The target was an antibiotic biosynthesis monooxygenase from a Sphingobacteriaceae bacterium.

Target sequence: MLNVIAKVTAKTDQIEAVKAGLLTVIEPTRREEGCISYELHQDIKDKNIFFFYENWDSLHHLEEHRLKPHMVELGHQIKDLLEHHMEVNLMDKL

Starting nanobody, numbered sequentially along the chain: QVQLQESGGGLVQAGGSLRLSCAASGTILILISGGWYRQAPGKEREFVATILSDGSTKYADSVKGRFTISRDNAKNTVYLQMNSLKPEDTAVYYCAVFVLRLGRSGTYQNYWGQGTQVTVSS

A model of the two together, with the target as the first chain:
């Protein structure tokens, strides 16, 4: 099992556009092979910050996910709407 | 900062071949996986091919047997060899990569190319 946290920091004037884009990938991602869980959260204080909490069967499944058309399209939609690149950490549960 | 440079596009007659390259450069990185996508005028962007860290590949049905994706890890480069090209293959071709960016704040990242035009004439 592979745990993933992905932090998305939207430009402050682009919060709703980024949120809308991020929401579009939830259902397609949950249908992917090897997706155990895939959840999007918004920071309570800093509304321009979002987190994906993800669990995958393996690194192989995550690699496939990162290159799925819906993820590539999301990347094109939001790349100019973020303060900086998405920050992705791959983790082992202790 | 990481930049992707796509090259190898152009005009070719039907039945011809082209080799696309997508080189990741900038900060120190490890190429994890990569893929090619294409968009014809008036159409949605579609998947073409992917190659993963273990060397496994996937292809769209429309290109199987004609296109080959490969990678050179020493150069952080993903290639798409396109043989037996058809007018239907005319599109802008985009590269995407998944990388591990090294350094103090090393993290995994996706990067996208600007696209390279492939035009196949009858």
């Amino acid at each position: 099992m592979l745990n993933v946290i992905a932090k998305v920091t939207a430009k402050t004037d682009q919060i709703e556009a980024v949120k809308a884009g991020l929401l579009t990938v939830i259902e397609p991602t949950r249908r992917e092979e090897g997706c155990i869980s895939y959840e999007l959260h918004q920071d309570i204080k800093d509304k321009n910050i979002f987190f994906f909490y993800e669990n995958w069967d393996s690194l192989h499944h995550l690699e496939e996910h990162r290159l799925k058309p819906h993820m590539v399209e999301l990347g094109h939609q939001i790349k100019d709407l973020l303060e900086h690149h998405m920050e992705v950490n791959l983790m082992d549960k202790l | 900062q990481v930049q992707l440079q796509e090259s190898g596009g152009g005009l070719v007659q039907a039945g011809g071949s082209l080799r696309l390259s997508c080189a990741a450069s900038g900060t120190i990185l490890i190429l994890i996986s990569g893929g090619w996508y294409r968009q014809a005028p008036g159409k949605e962007r579609e998947f073409v091919a992917t190659i993963l860290s273990d060397g496994s590949t996937k292809y769209a049905d429309s290109v199987k047997g004609r296109f080959t994706i490969s990678r050179d890890n020493a150069k952080n480069t993903v290639y798409l060899q396109m043989n037996s090209l058809k007018p239907e293959d005319t599109a802008v071709y985009y590269c995407a990569v998944f990388v591990l960016r090294l350094g103090r704040s090393g993290t995994y990242q996706n990067y996208w190319g600007q696209g390279t035009q492939v035009t196949v004439s009858s």

All structures and outcomes described here were predicted by a model, and none was measured experimentally.

The first mutant carried T107→V and Q109→G in the nanobody's CDR3. T107 had hydrogen bonded to the backbone of target V88, while Q109 had rested on target H85 and bonded to the M86 backbone. Predicted affinity was essentially unchanged, and the starting sequence remained the working design. V107 lay against target E87 and G109 made no lasting contact, so either the lost interactions were worth little or the mutations offset each other.

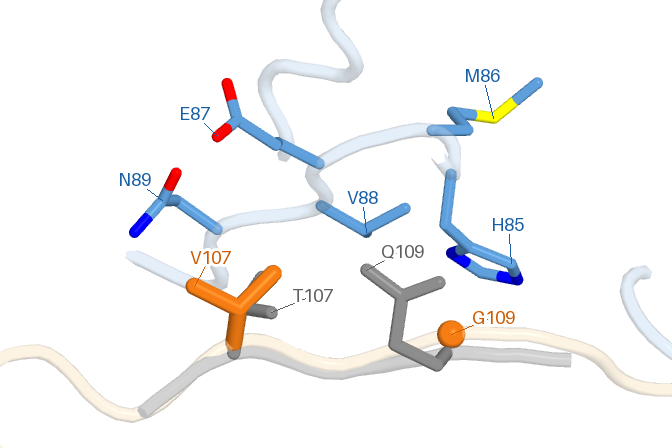
T107→V and Q109→G near target H85 to N89, with old side chains in gray, new ones in orange and target residues in blue. Dashes in these pictures mark polar contacts in a single prediction; the description keeps to bonds found in a majority of the models.

I32→Y, in CDR1, was combined with Q109→T. I32 had leaned on E63 in a target helix, and Q109 on H85 and the M86 backbone. This mutant was a far better predicted binder and became the working design. Y32 only grazed target L59 and E63, while T109 kept the glutamine's contacts. Binder R101, T107 and W112 gained packing on target H85, E87 and K79, respectively, although T107 lost its backbone bond and Y111 slipped from H85. The shorter, branched threonine may have settled CDR3, but this mutant could not apportion the credit.

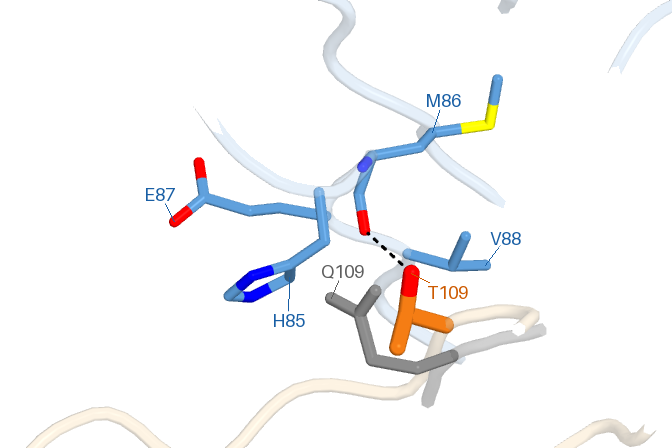
Q109→T beside target H85, M86, E87 and V88.

S33→F and T109→V were tested together. S33 of CDR1 had brushed target E63 and L67, and T109 had engaged H85 and the M86 backbone. Predicted affinity fell sharply. No reliable binding pose emerged, leaving the cause open: phenylalanine may have crowded the target helix, and valine lacked the hydroxyl with which threonine could hydrogen bond.

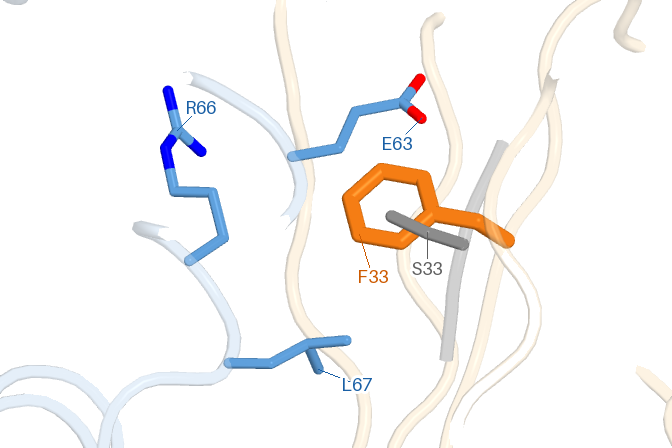
S33→F near target E63, R66 and L67.

Y108→F removed the hydroxyl from a CDR3 ring that lay on target V88 and L90, at a position whose backbone paired with that of V88. Predicted affinity rose, and the mutation joined Y32 and T109 in the working design. F108 preserved these contacts, while in CDR1, Y32 now packed against target E63 and S33 hydrogen bonded to it. A wholly nonpolar ring probably suited the valine and leucine better, since a hydroxyl is costly to bury without a partner.

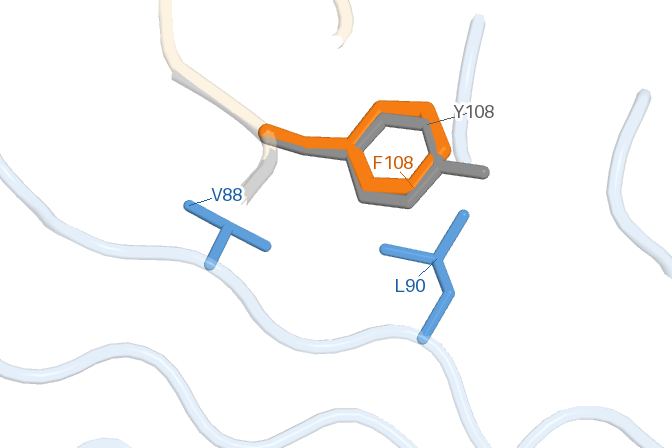
Y108→F against target V88 and L90.

S56→G altered a CDR2 residue in faint contact with target H60, and the accompanying T107→K replaced a threonine resting on E87. The result was a predicted loss. G56 had no persistent partner, and K107 lay along target E87 and N89 without forming a salt bridge. Binder Y32 lost its packing on E63, and S33 its hydrogen bond. Either the added flexibility of glycine or the long lysine could have been responsible.

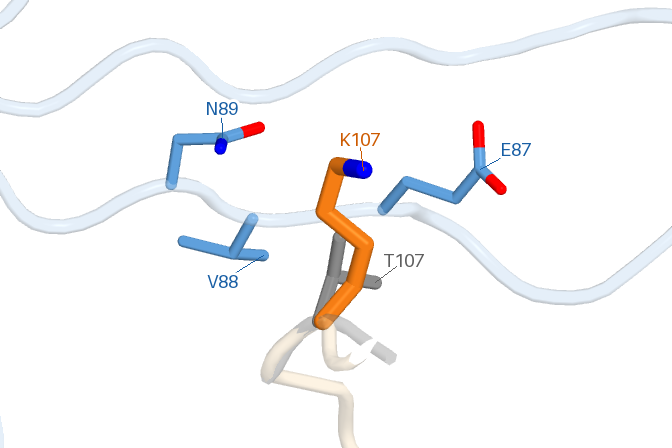
T107→K beside target E87, V88 and N89.

F98→W enlarged a CDR3 ring that had sat against L62, E63 and R66 of the target helix. The mutant was a much poorer predicted binder. W98 kept R66 but exchanged the other helix contacts for V88 on the strand, and binder L52 came away from target E64. The indole was probably too large for the space that phenylalanine had filled.

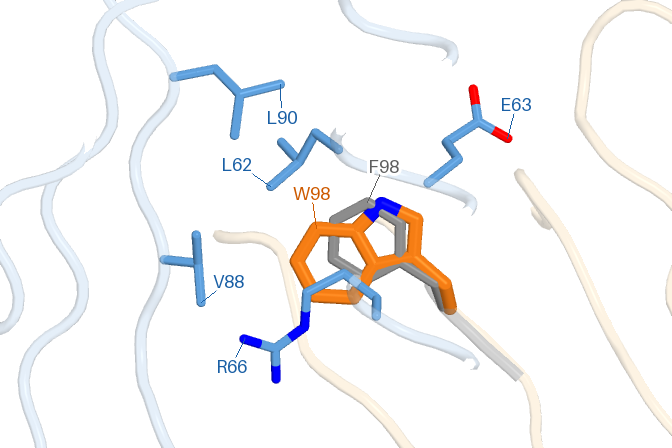
F98→W among target L62, E63, R66, V88 and L90.

In the mutant with S53→H and A96→V, the CDR2 serine had bonded to target E63 through both backbone and side chain, whereas the CDR3 alanine had scarcely reached L67 and V72. A large predicted loss followed. V96 did pack on those hydrophobic residues, but H53 lacked the side-chain bond, and binder Y32, S33 and F98 all gave up interactions with E63. The added bulk of either residue may have displaced the nanobody from this glutamate.

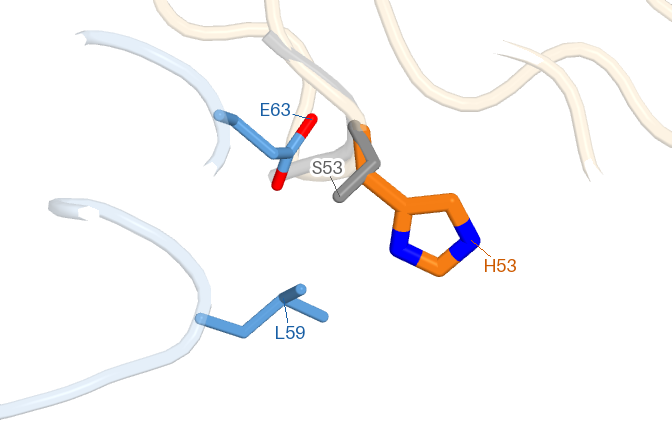
S53→H near target L59 and E63.

S53→R and F108→D introduced charges in place of the serine bonded to target E63 and the ring covering V88 and L90. Predicted affinity was far lower. R53 kept the backbone bond to E63 but formed no salt bridge. D108 did form one, with target R66, yet left L90 and ceded the V88 backbone pairing to binder G106. This suggested a shifted CDR3, with an ion pair that could not make up for the lost packing and serine bond.

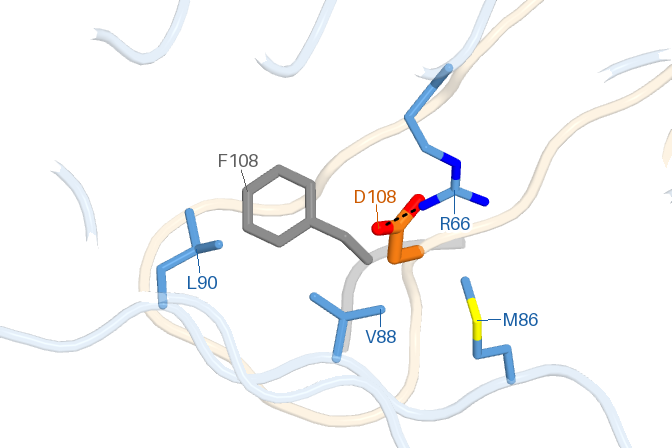
F108→D among target R66, M86, V88 and L90.

Y32→K was paired with Y111→W. Y32 had lain against target E63, while Y111 of CDR3 had only skimmed H85. Predicted affinity dropped steeply. K32 hardly reached E63 despite its opposite charge, and W111 found no stable partner. Binder S33, T107 and W112 also lost interactions at widely separated sites, so the disturbance appeared to be general and could not be assigned to one mutation.

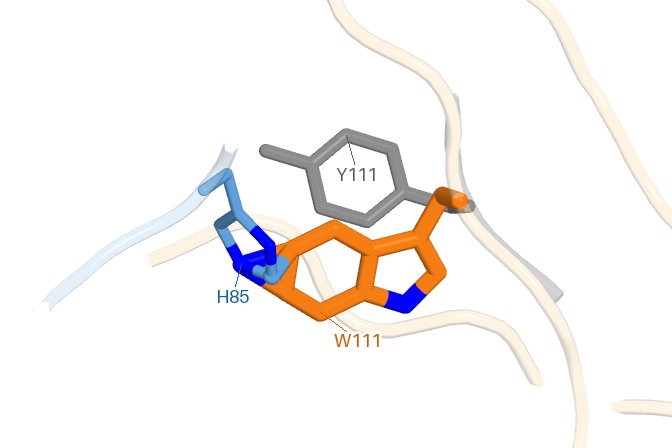
Y111→W near target H85.

S33→N, made alone, replaced the serine that now nestled against target E63 and hydrogen bonded to it. The predicted loss was severe, and the model could not place the nanobody with confidence. Asparagine can also donate hydrogen bonds, so polarity alone seemed insufficient. As with the earlier phenylalanine, the simplest reading was that this position had room only for a small residue.

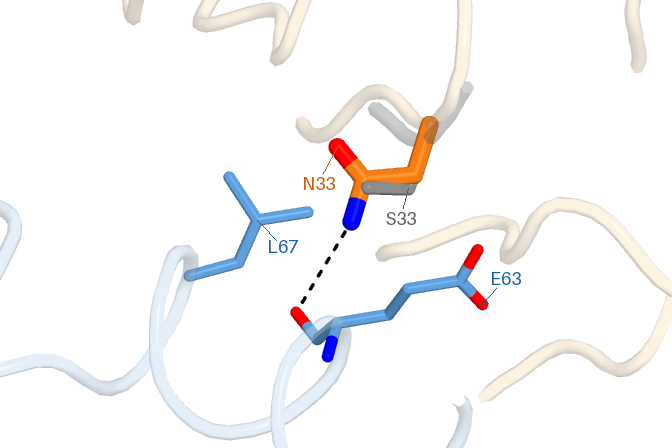
S33→N near target E63 and L67.

K58→F changed a CDR2 lysine that formed a salt bridge with target E64 but also lay near the like-charged K68. This gave a far poorer predicted binder. F58 turned to target H60, and binder S33 no longer bonded to E63. The salt bridge was apparently worth more than the new packing and any relief of repulsion combined.

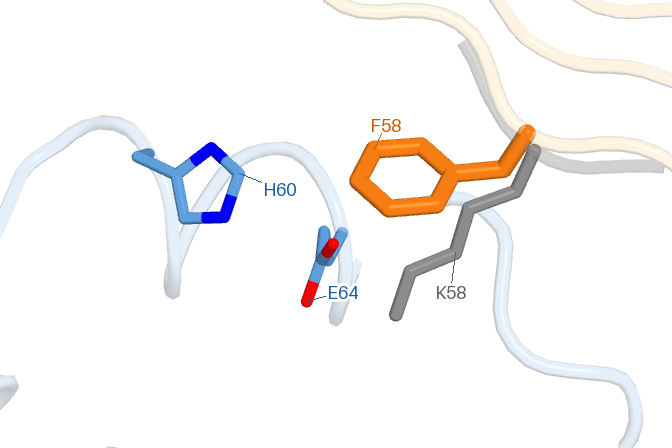
K58→F near target H60 and E64.

L52→M and F98→D altered neighbors of the same target helix: L52 of CDR2 had spanned H60, E63 and E64, and F98 had covered L62, E63 and R66. Predicted affinity fell a long way. Without a trustworthy pose, the new contacts could not be read. Aspartate would have removed a nonpolar surface and put negative charge near E63, making it the likelier cause, although methionine was not tested separately.

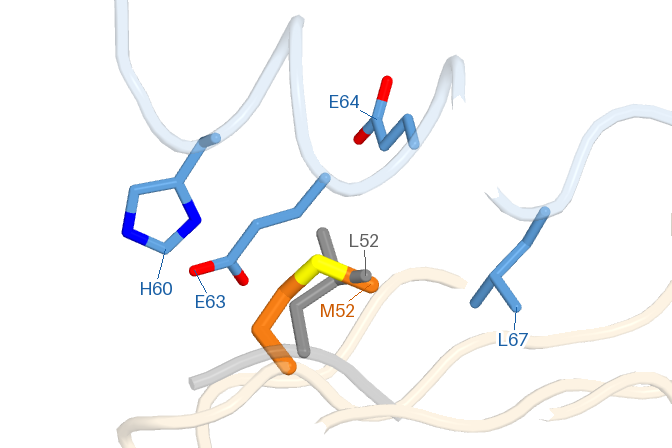
L52→M near target H60, E63, E64 and L67.

K58→H and T107→R replaced the lysine paired with target E64 and the threonine lying on E87. Predicted affinity was lower than for the working design. H58, which would be mostly uncharged, barely met E64, and binder L52 lost its hold there too. R107 hydrogen bonded to target N89 instead of pairing with E87. The outcome was consistent with a need for the salt bridge at 58, though the arginine may have contributed.

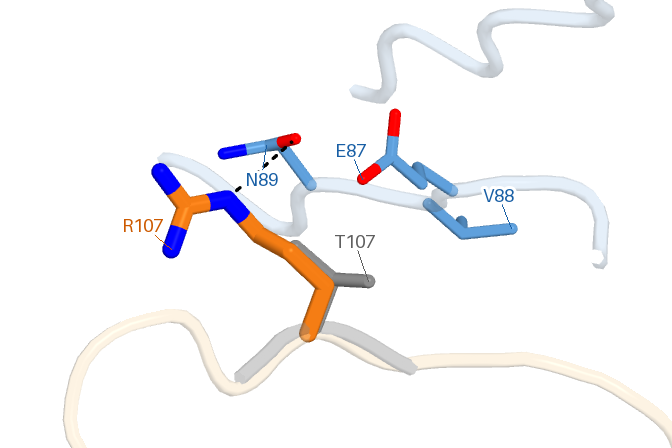
T107→R beside target E87, V88 and N89.

F108→Y and T109→Q restored the starting CDR3 while retaining Y32. F108 had engaged target V88 and L90, and T109 had engaged H85 and M86. The mutant was a much poorer predicted binder. Q109 made the same contacts as threonine, but Y108 no longer paired with the V88 backbone, and binder Y32 and S33 lost interactions with E63. Because this loss exceeded the earlier gain from Y108→F, threonine at 109 probably contributed in its own right.

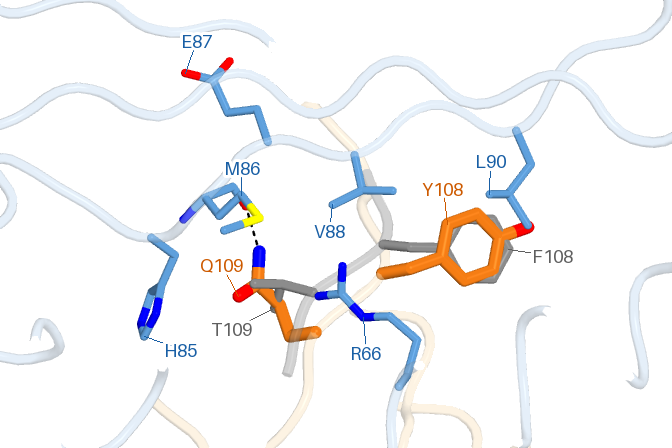
F108→Y and T109→Q near target R66, H85 to V88, and L90.

T109→W put a large aromatic group where threonine had touched target H85 and bonded to the M86 backbone. There was a heavy predicted loss. W109 still lay on H85, but the bond was gone, as were the packing of binder Y32 and the bond of S33 at target E63. Since glycine had been tolerated in the first mutant, albeit in another background, excess bulk probably mattered alongside the missing bond.

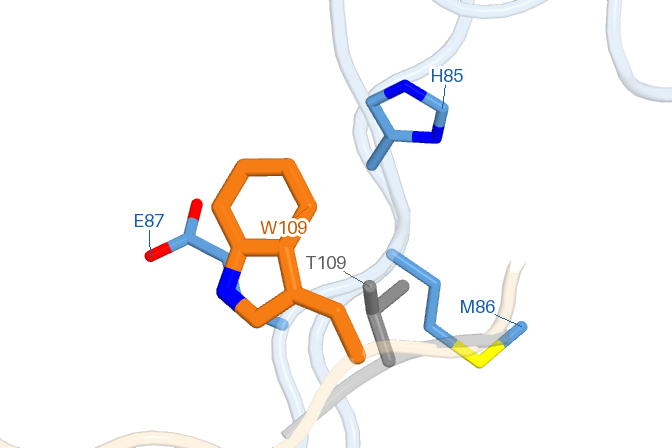
T109→W beside target H85, M86 and E87.

L52→I and V97→M were both hydrophobic exchanges. L52 had stretched across target H60, E63 and E64, while V97 of CDR3 had made only marginal contact with L67. Predicted affinity was much lower. I52 no longer reached E64, M97 was no better engaged than valine, and binder S33 lost its packing on E63. Isoleucine's earlier branch may have fitted the helix poorly, or methionine may have disturbed the base of CDR3.

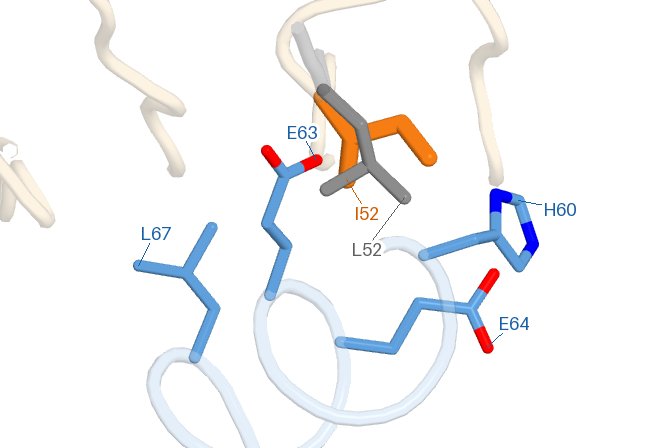
L52→I against target H60, E63, E64 and L67.

R101→H and N110→E both fell in CDR3. R101 had no consistent target partner by this stage, whereas N110 lay against target R66 and hydrogen bonded to its side chain and backbone. Predicted affinity declined steeply, and no dependable pose was found. Glutamate might have complemented the arginine's charge, but it could not donate a hydrogen bond to a backbone carbonyl as asparagine can. An effect of histidine on the loop could not be excluded.

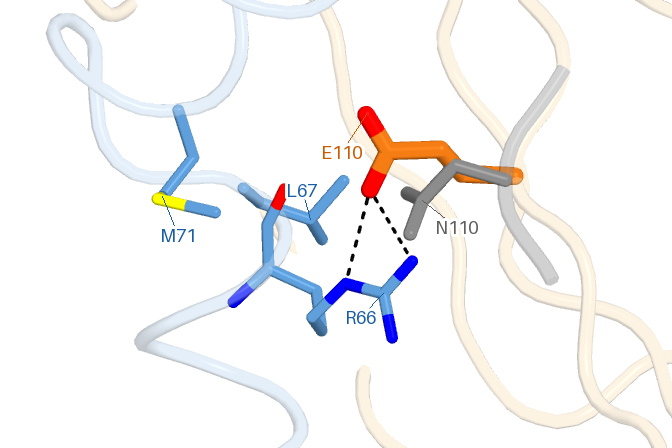
N110→E near target R66, L67 and M71.

S53→N and F108→L replaced the serine bonded to target E63 and the ring on V88 and L90. The pair produced a far poorer predicted binder. L108 retained the contacts of phenylalanine, though with a smaller surface. N53 kept only the backbone bond to E63, and binder S33 lost its bond as well. Every replacement of S53 had removed the side-chain bond, pointing to a role for its hydroxyl, although none was tested alone.

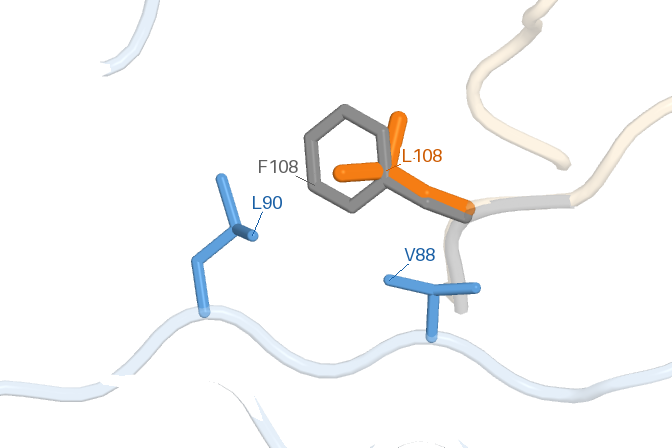
F108→L against target V88 and L90.

The best design overall carried I32→Y, Q109→T and Y108→F. Its interface was modelled with confidence, and its predicted affinity was far higher than that of the starting nanobody.

Final sequence: QVQLQESGGGLVQAGGSLRLSCAASGTILILYSGGWYRQAPGKEREFVATILSDGSTKYADSVKGRFTISRDNAKNTVYLQMNSLKPEDTAVYYCAVFVLRLGRSGTFTNYWGQGTQVTVSS

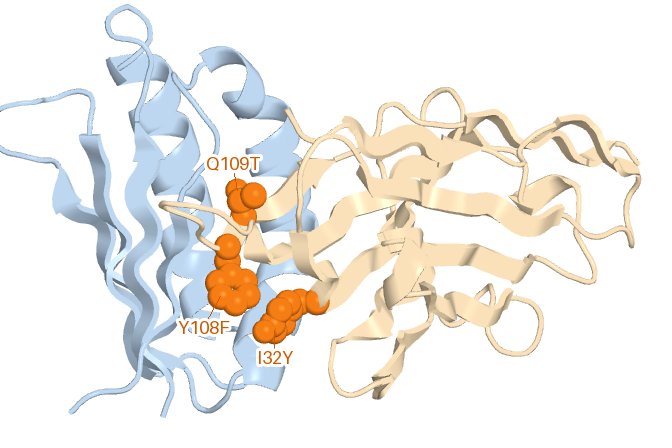
The whole final complex, with the target in pale blue, the binder in pale orange and side chains that differ from the start as orange spheres.

On the target helix around E63, the predictions favored small hydroxyl side chains at binder positions 33 and 53, surrounded by the packing of Y32, L52 and F98. They also favored lysine at 58 to pair with target E64, and asparagine at 110 to bond with R66. Along target H85 to L90, the preferred residues were a nonpolar phenylalanine at binder 108, with its backbone paired to V88, and a compact, polar threonine at 109. Single mutations supported the choices at 33, 58, 98, 108 and 109, while the rest were inferred from double mutants. Binder Y37, R45, T50, D54 and W112 also held the target helices but were never varied.

The predictions disfavored larger side chains at binder 33, 98 and 109, a hydroxyl on the ring at 108, and removal of the charge at 58. No mutant that added a charge near target E63, R66 or E87 brought a predicted gain. The target appeared to reward closely fitting side chains that preserved the hydrogen bonds around E63 and kept CDR3 aligned with its strand.